# Mutating a minibinder against dihydrofolate reductase

The surface of dihydrofolate reductase that this 79-residue minibinder covers is built from loops and stretches of helix, where charged side chains lie beside hydrophobic ones. All structures and binding outcomes here are computed estimates that only experiments could confirm.

Target sequence: MMSHIVAMDENRVIGKDNGLPWHLPADLAYFKRVTMGHAIVMGRKTFEAIGRPLPGRENIVVTRNRSFRPEGCLVLHSLDEVKQWAAGRNDEEVFIIGGAELFQATMPLADRLYVTKIFASFPGDTFYPPISEQEWEIVSYTQGTIDEKNRYDHAFLIYERKTGRA

Starting binder: EKAEEKIKEYVEEVVEYWESQGYKVEEVEFFTLEDDGNFYARIYLEDPDGDEYAVFLGFKPNPDDPDDVDPIGFKLFLF

The predicted pose of the binder on its target:
């Protein structure tokens, strides 16, 4: 089972200049809680931004650079390798965590989307693909809480792909 | 060279901010990524509860002043 996990604004902005235009600690805690004990799949630029494997999770890095071999990670070199690796997981839930190119490439394969929606508009140059209401159904909606540390209105949504893979 | 000094100044300000919020700064790394022409820093932090974070910062060369940089977005990761 392949899932995406992503935070975005009202216009599907997920980044600007290789960063995020917001800070939302509740989303970081949500990400950790949802992914803990699971495999996480990321592009090389996302891994370089983190700099170390995330503990308690199986870290998979996707890159065409065959000499990139960070300790504590499994490296895959193509979308076909990602598909084959995922198929061998006995329907275990695996999480695509970014970046934008990997989200776009794996969208046809995804069964579930964990979306943190931030109800604001930010300048951005990197976007999540459109989520078609004809293909995806919201199955969970959890309102986030605004507080001193979490200054943007937000909600945690889970989408599941509608019947049949379109 | 002078761009590197400006980056260190910005990063020092970010470090001071997180320390003022009770975080312990454990490590600062500077690096570049492939052909985007940008500079990056990564700051490893620990909050008062012992949770570990990485702060990722980007810097774009100023097109009008090669000795200056413009800070671009940041990303935070919870370990």
């Amino acid at each position: 089972m392949m899932s995406h996990i992503v935070a975005m604004d009202e216009n599907r902005v997920i980044g600007k200049d290789n960063g995020l235009p917001w800070h939302l600690p509740a989303d970081l805690a949500y990400f950790k809680r949802v992914t803990m004990g699971h495999a996480i799949v990321m592009g090389r630029k996302t891994f370089e931004a983190i700099g170390r494997p995330l503990p308690g999770r199986e870290n998979i890095v996707v890159t065409r650079n065959r000499s990139f071999r960070p300790e504590g990670c499994l490296v895959l070199h193509s979308l076909d390798e990602v598909k084959q690796w995922a198929a061998g997981r006995n329907d275990e839930e695996v999480f695509i965590i970014g970046g934008a190119e990997l989200f776009q490439a794996t969208m046809p394969l995804a069964d579930r989307l964990y979306v943190t929606k931030i109800f604001a508009s930010f300048p951005g140059d990197t976007f999540y693909p459109p989520i078609s209401e004809q293909e995806w159904e919201i199955v969970s909606y959890t309102q986030g809480t605004i507080d001193e540390k979490n200054r943007y209105d937000h909600a945690f949504l889970i989408y599941e792909r509608k019947t049949g893979r379109a | 060279e002078k761009a590197e000094e400006k980056i260190k100044e910005y990063v020092e300000e970010v470090v001071e901010y997180w320390e003022s919020q009770g975080y312990k700064v454990e490590e600062v790394e500077f690096f570049t990524l492939e052909d985007d022409g940008n500079f990056y820093a990564r700051i490893y932090l620990e909050d008062p509860d012992g949770d570990e974070y990485a702060v990722f910062l980007g810097f774009k060369p100023n097109p009008d002043d090669p000795d200056d940089v413009d800070p671009i977005g940041f990303k935070l990761f919870l370990f």

The starting binder meets the target mainly through its β-strands and last residue. Each round mutates the running best, and only predicted improvements are carried forward. Target residues are always identified as such; all others belong to the binder.

## Round 1: E27K/A54I/K60A/F74A

Q: Will E27K/A54I/K60A/F74A let the binder engage the target more strongly?

A: No, it is predicted to bind less strongly. Beforehand, E27 on strand 1 forms a salt bridge with target R52, while F74 on strand 4 rests against target H23 and shares a backbone hydrogen bond with target L20. On strand 3, A54 grazes target I50 and K60 has no lasting contact.

The variant cannot be placed reliably on the target. Putting a positive charge near arginine and removing an aromatic ring could both hurt, but their effects are not separated.

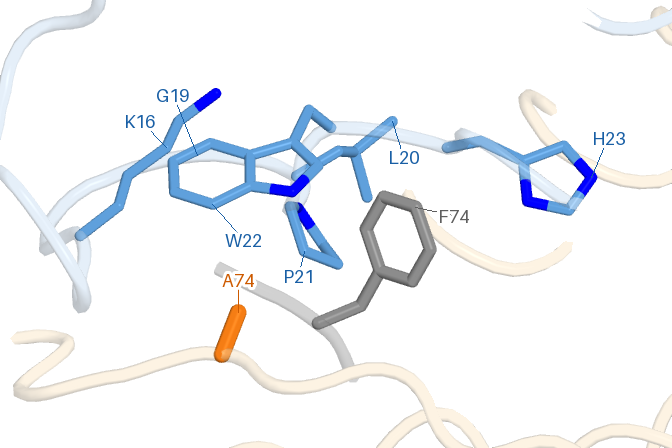
F74A near target L20, P21 and H23, with the old side chain gray, the new one orange and target residues blue. These views use one predicted model apiece and draw its polar contacts as dashes; the description keeps to bonds found in a majority of the models.

## Round 2: K75Q

Q: Weaker or stronger: the binder with K75Q?

A: Neither, by prediction, so the starting design stays. Lysine and glutamine at this strand 4 position both lie against target L20, suggesting that the contact does not need a positive charge.

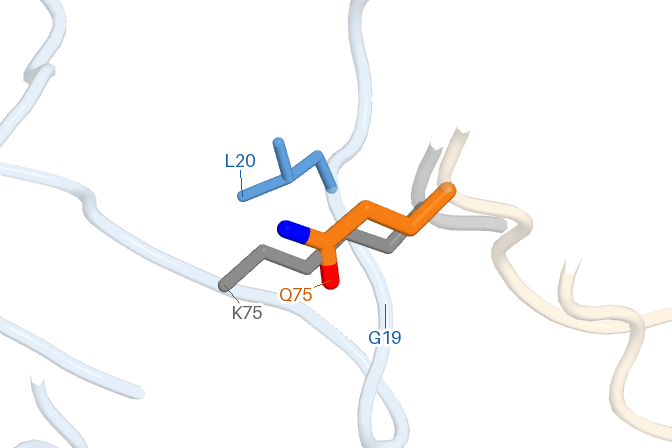
K75Q beside target G19 and L20.

## Round 3: E34D/Y44E/A54L

Q: Would swapping the running best for E34D/Y44E/A54L improve binding?

A: No, a large setback is predicted. In the running best, loop residue E34 forms a salt bridge with target R44, Y44 on strand 2 leans on target R52, and A54 just reaches target I50. No dependable arrangement emerges for the variant. Shortening the acid, losing the tyrosine ring or crowding position 54 could each contribute.

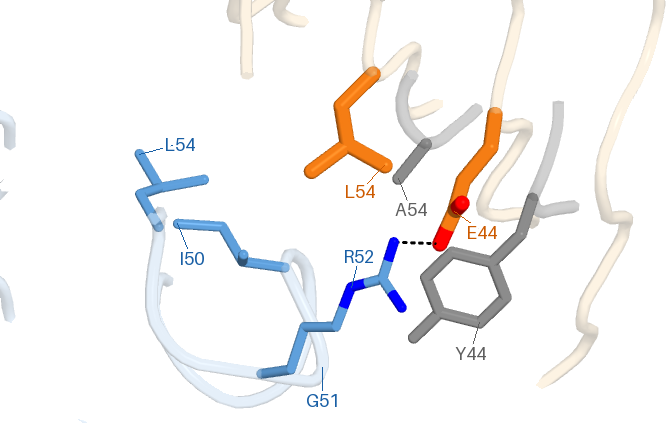
Y44E and A54L near target I50, G51, R52 and L54.

## Round 4: F31Y/E34D/L76S/F77L

Q: Is F31Y/E34D/L76S/F77L better, worse or the same as the running best for binding?

A: Worse, in the prediction. On strand 4, L76 originally contacts target H23 and L28, and F77 covers target A49 and I50. F31 on strand 1 brushes target E48, and E34 pairs with target R44. The variant's placement is uncertain. Serine and leucine offer less hydrophobic surface than the residues they replace, a plausible cost, though no single mutation can be blamed.

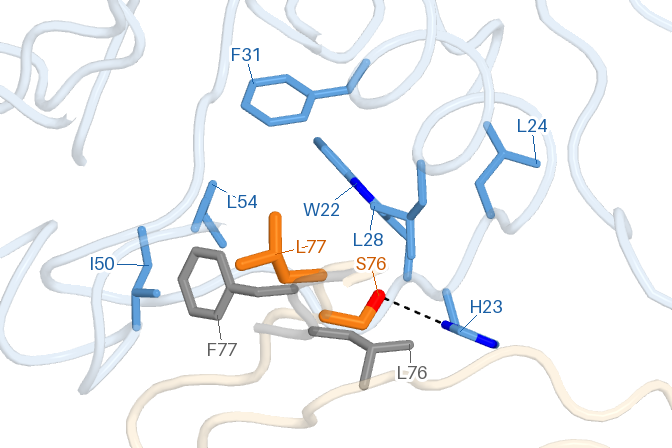
L76S and F77L near target H23, L28 and I50.

## Round 5: G73E

Q: Will G73E let the binder hold the target more strongly?

A: Yes, stronger binding is predicted, and G73E is carried forward. Glycine on strand 4 only skims target K16 and L20, whereas glutamate forms a salt bridge with target K45.

The binder also shifts. W18 now meets target H23, F31 meets target E48, and L33 meets target K45. Meanwhile, Y40 and F56 leave target N18, and I72 loses its packing against target D17. The gain may reflect both the charge pair and the new seating.

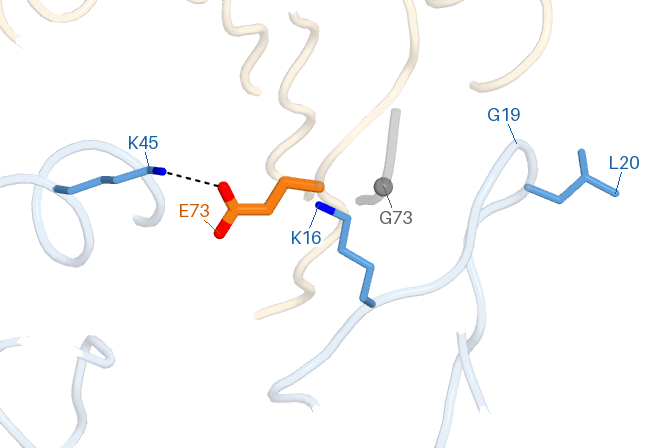
G73E with target K16, G19, L20 and K45.

## Round 6: L78F

Q: Weaker or stronger: the binder with L78F?

A: Much weaker, as modelled. L78 on strand 4 nestles against L28 and K32 of a target helix. With phenylalanine there, the binder finds no convincing fit. Both side chains are hydrophobic, so the ring's size or flat shape is the likely problem.

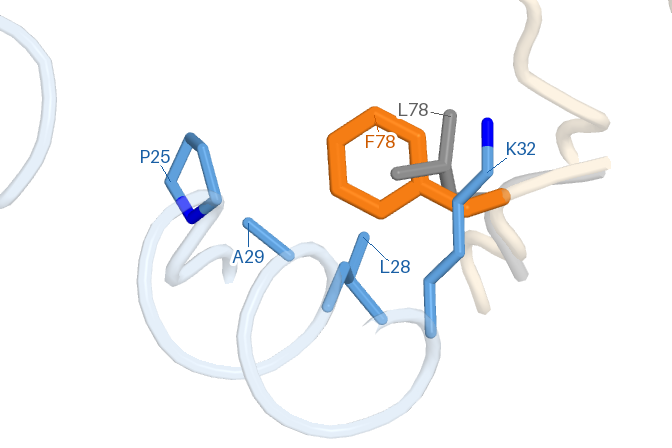
L78F beside target L28, A29 and K32.

## Round 7: L76V

Q: Would trading the running best for the L76V variant improve binding?

A: Yes, an improvement is predicted, and L76V joins G73E. Leucine on strand 4 touches target H23 and L28, while valine here touches only target L28. Contacts alone do not explain the gain. Valine is compact and favors β-strands, so it may support the strand while keeping the position hydrophobic.

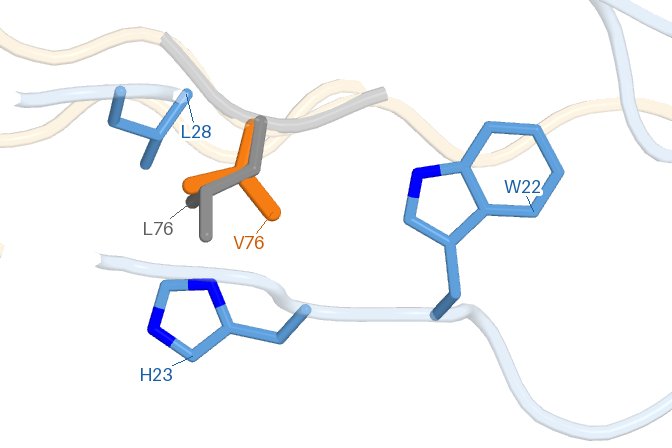
L76V near target W22, H23 and L28.

## Round 8: Y40W/E73Q/F74I

Q: Does Y40W/E73Q/F74I bind better, worse or the same as the running best?

A: Far worse, by prediction. In the running best, Y40 on strand 2 lies against target K45, E73 pairs with that lysine's charge, and F74 rests on target P21. The variant has no reliable bound structure. Neutral glutamine cannot keep the salt bridge, but the bulkier tryptophan or the missing ring at position 74 may matter too.

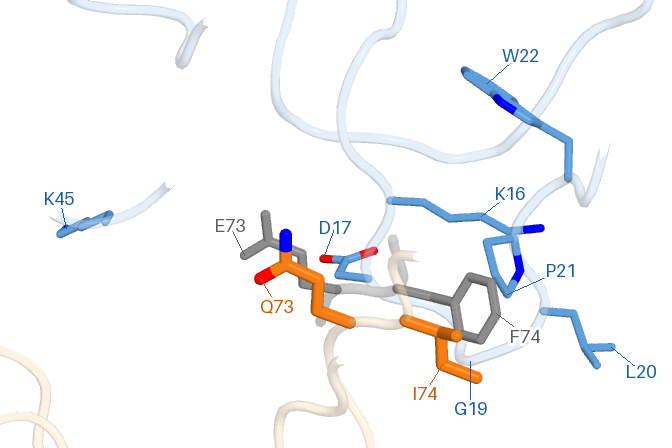
E73Q and F74I near target L20, P21 and K45.

## Round 9: E27W/L33F/I72M

Q: Will E27W/L33F/I72M let the binder engage the target more strongly?

A: No, weaker binding is expected. W27 gives up the salt bridge to target R52 and finds no steady partner. In the loop, F33 contacts target K45 and E48, as leucine does. On strand 4, a glancing contact with target D17 becomes a backbone hydrogen bond from M72.

Elsewhere, D35 gains salt bridges to target R44 and K45, and D36 to target K45. However, Y40 and F56 leave that lysine, and Y44 loses its hydrogen bond to the backbone of target I50. The new charge pairs apparently do not repay the losses.

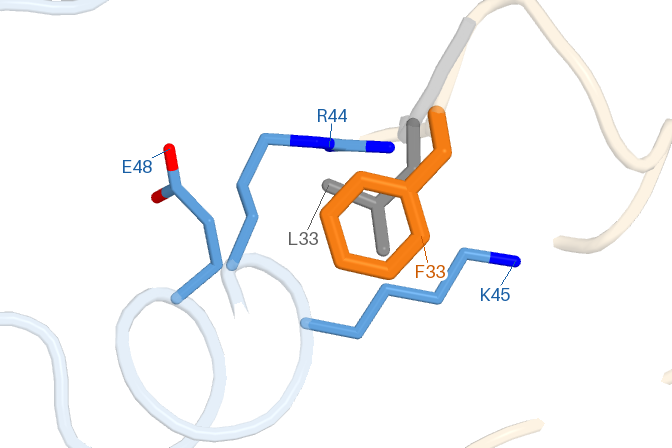
L33F beside target R44, K45 and E48.

## Round 10: Y44M/F74Y/F77I

Q: Weaker or stronger: the binder with Y44M/F74Y/F77I?

A: Far weaker, according to the prediction. M44 loses both the hydrogen bond to target I50 and the packing against target R52. Y74 still meets target P21, and I77 still meets target A49 and I50. E52 replaces E27 as the partner of target R52, and F31 leaves target E48. Losing the polar ring at position 44 is a plausible cause, although the other mutations could fit less well despite keeping their neighbors.

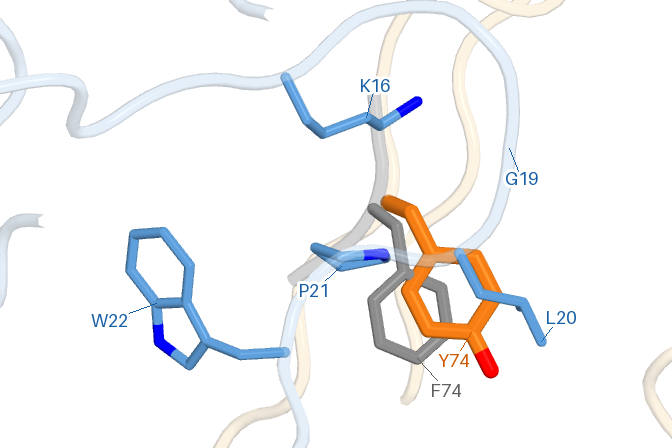
F74Y near target L20, P21 and W22.

## Round 11: Y44H/F74Y/F79L

Q: Would replacing the running best with Y44H/F74Y/F79L improve binding?

A: No, the computed setback is large. Terminal F79 contacts target I50, R52, L54 and P55, and its backbone hydrogen-bonds to target K32. Leucine retains only target R52. H44 loses the bond to target I50 and merely grazes target R52, while Y74 touches target L20 as well as P21.

A54 gains packing against target I50, and E52 again takes over the salt bridge from E27. The lost terminal contacts look costly, though this round does not isolate them.

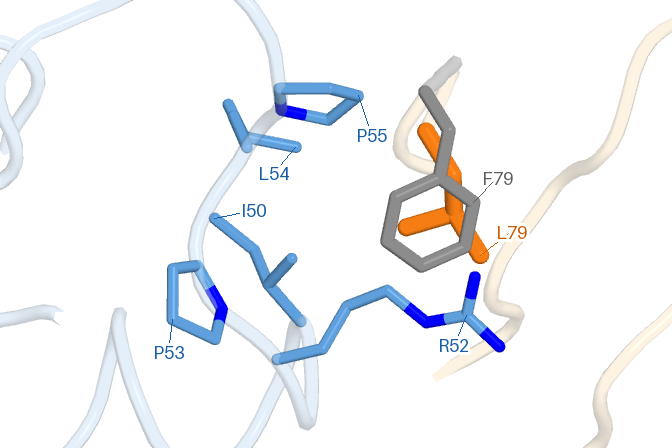
F79L among target I50, R52, L54 and P55.

## Round 12: L33M/E52L/D65N/K75Q

Q: Is L33M/E52L/D65N/K75Q better, worse or the same for binding?

A: Better, as computed, and all four mutations are kept. M33 preserves the contacts with target K45 and E48. On strand 3, L52 lightly touches target R52, where glutamate has no steady contact in the running best. Loop position 65 stays out of contact, and Q75 loses a faint touch on target I14. These small differences do not explain the gain.

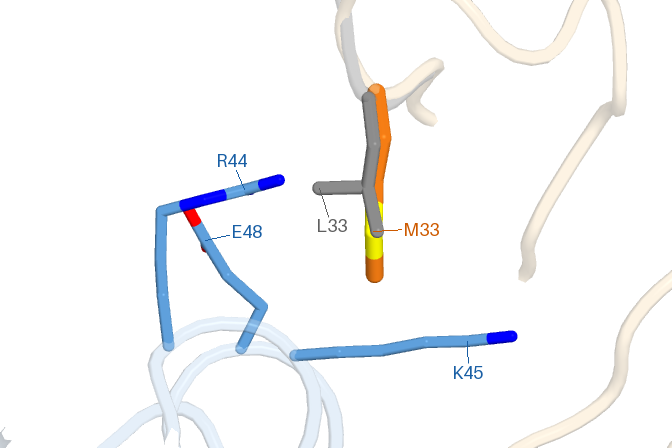
L33M beside target R44, K45 and E48.

## Round 13: F79T

Q: Will F79T let the binder grip the target more strongly?

A: No, predicted binding is far weaker. Threonine keeps only target L54, losing target I50, R52 and P55 and the backbone hydrogen bond to target K32. This lone mutation suggests that the patch needs a broad hydrophobic ring, in line with leucine's reduced reach in round 11.

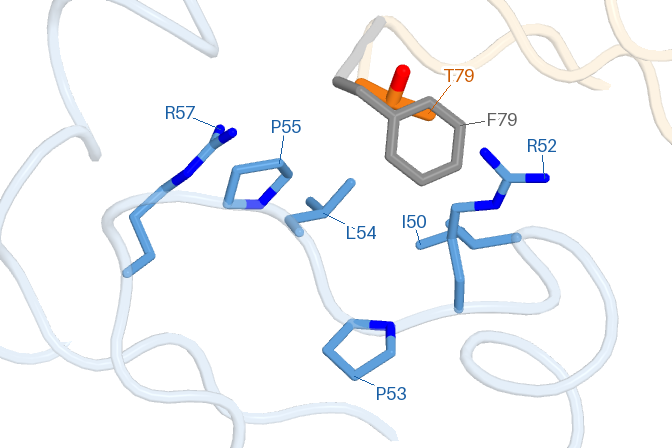
F79T among target I50, R52, L54 and P55.

## Round 14: A54L

Q: Weaker or stronger: the binder with A54L?

A: Much weaker, in the model. Alanine on strand 3 only brushes target A49 and I50. Leucine presses against target I50, but Y40 and E73 both lose target K45. The extra bulk may disturb how the sheet sits, which would also fit the setbacks involving isoleucine and leucine here in rounds 1 and 3.

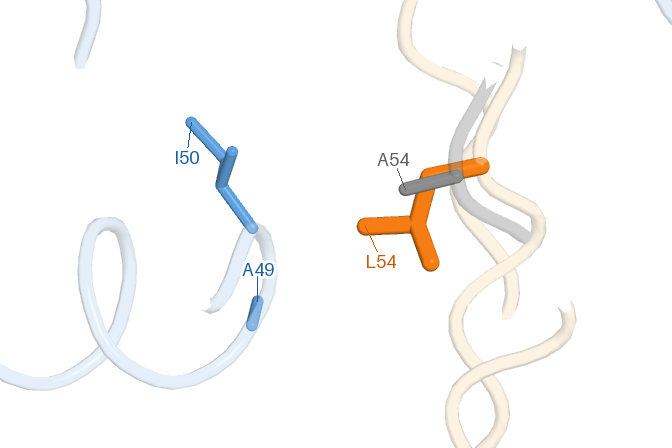
A54L beside target A49 and I50.

## Round 15: Y17M/E29N/Y44H

Q: Would swapping the running best for Y17M/E29N/Y44H improve binding?

A: Yes, an improvement is predicted, and all three are kept. M17 on helix 1 reaches target P21, whereas tyrosine has no steady contact. Position 29 on strand 1 remains without a partner. H44 keeps tyrosine's contacts with target I50 and R52, adding packing against target G51 and a hydrogen bond to target R52. R42 gains a salt bridge with target E48, and A54 settles against target I50.

Histidine's small ring can both donate and accept hydrogen bonds, which may suit this site. Yet Y44H also appears in the round 11 setback, so it cannot take the credit alone.

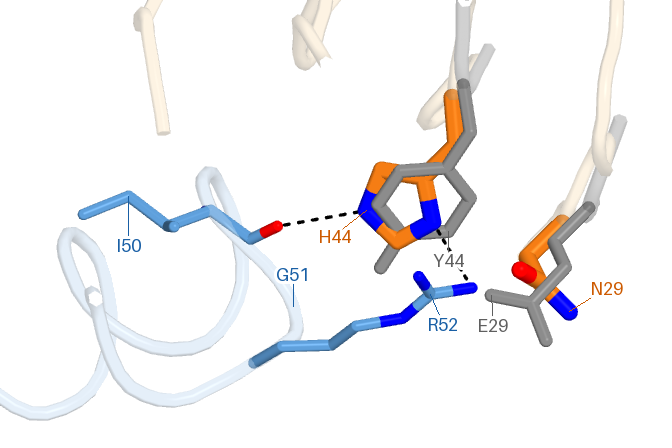
Y44H and E29N with target I50, G51 and R52.

## The resulting design

The overall best carries Y17M/E29N/L33M/Y44H/E52L/D65N/G73E/K75Q/L76V and is predicted to bind far better than the start.

Final binder: EKAEEKIKEYVEEVVEMWESQGYKVEEVNFFTMEDDGNFYARIHLEDPDGDLYAVFLGFKPNPDNPDDVDPIEFQVFLF

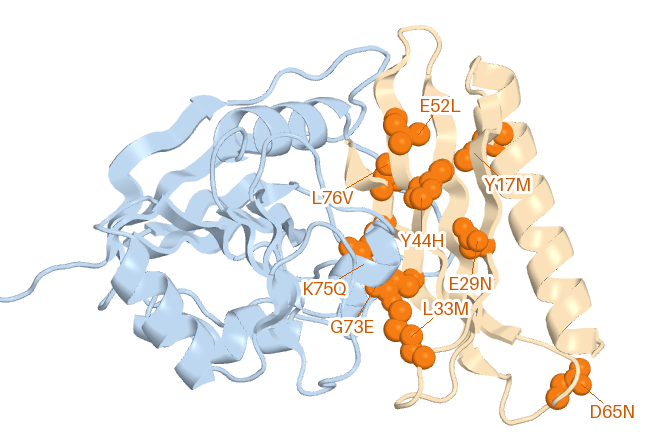
The whole final complex, with the target pale blue, the binder pale orange and side chains that differ from the start as orange spheres.

## What this target wants from a binder

The predictions favor a hydrophobic C-terminal stretch with closely matched side chains: valine at 76 against target L28, leucine at 78 against target L28 and K32, and phenylalanine at 79 across target I50, R52, L54 and P55. They also favor glutamate at 73 opposite target K45 and a small residue at 54 beside target I50. Single mutations support each choice.

With less certainty, they favor an acid at 27 and a hydrogen-bonding ring at 44 near target R52, and phenylalanines at 74 and 77 over target P21 and I50, respectively. They argue against added bulk at 54 or 78, a smaller residue at 79, and new contacts that come at the expense of those around target K45 and R52.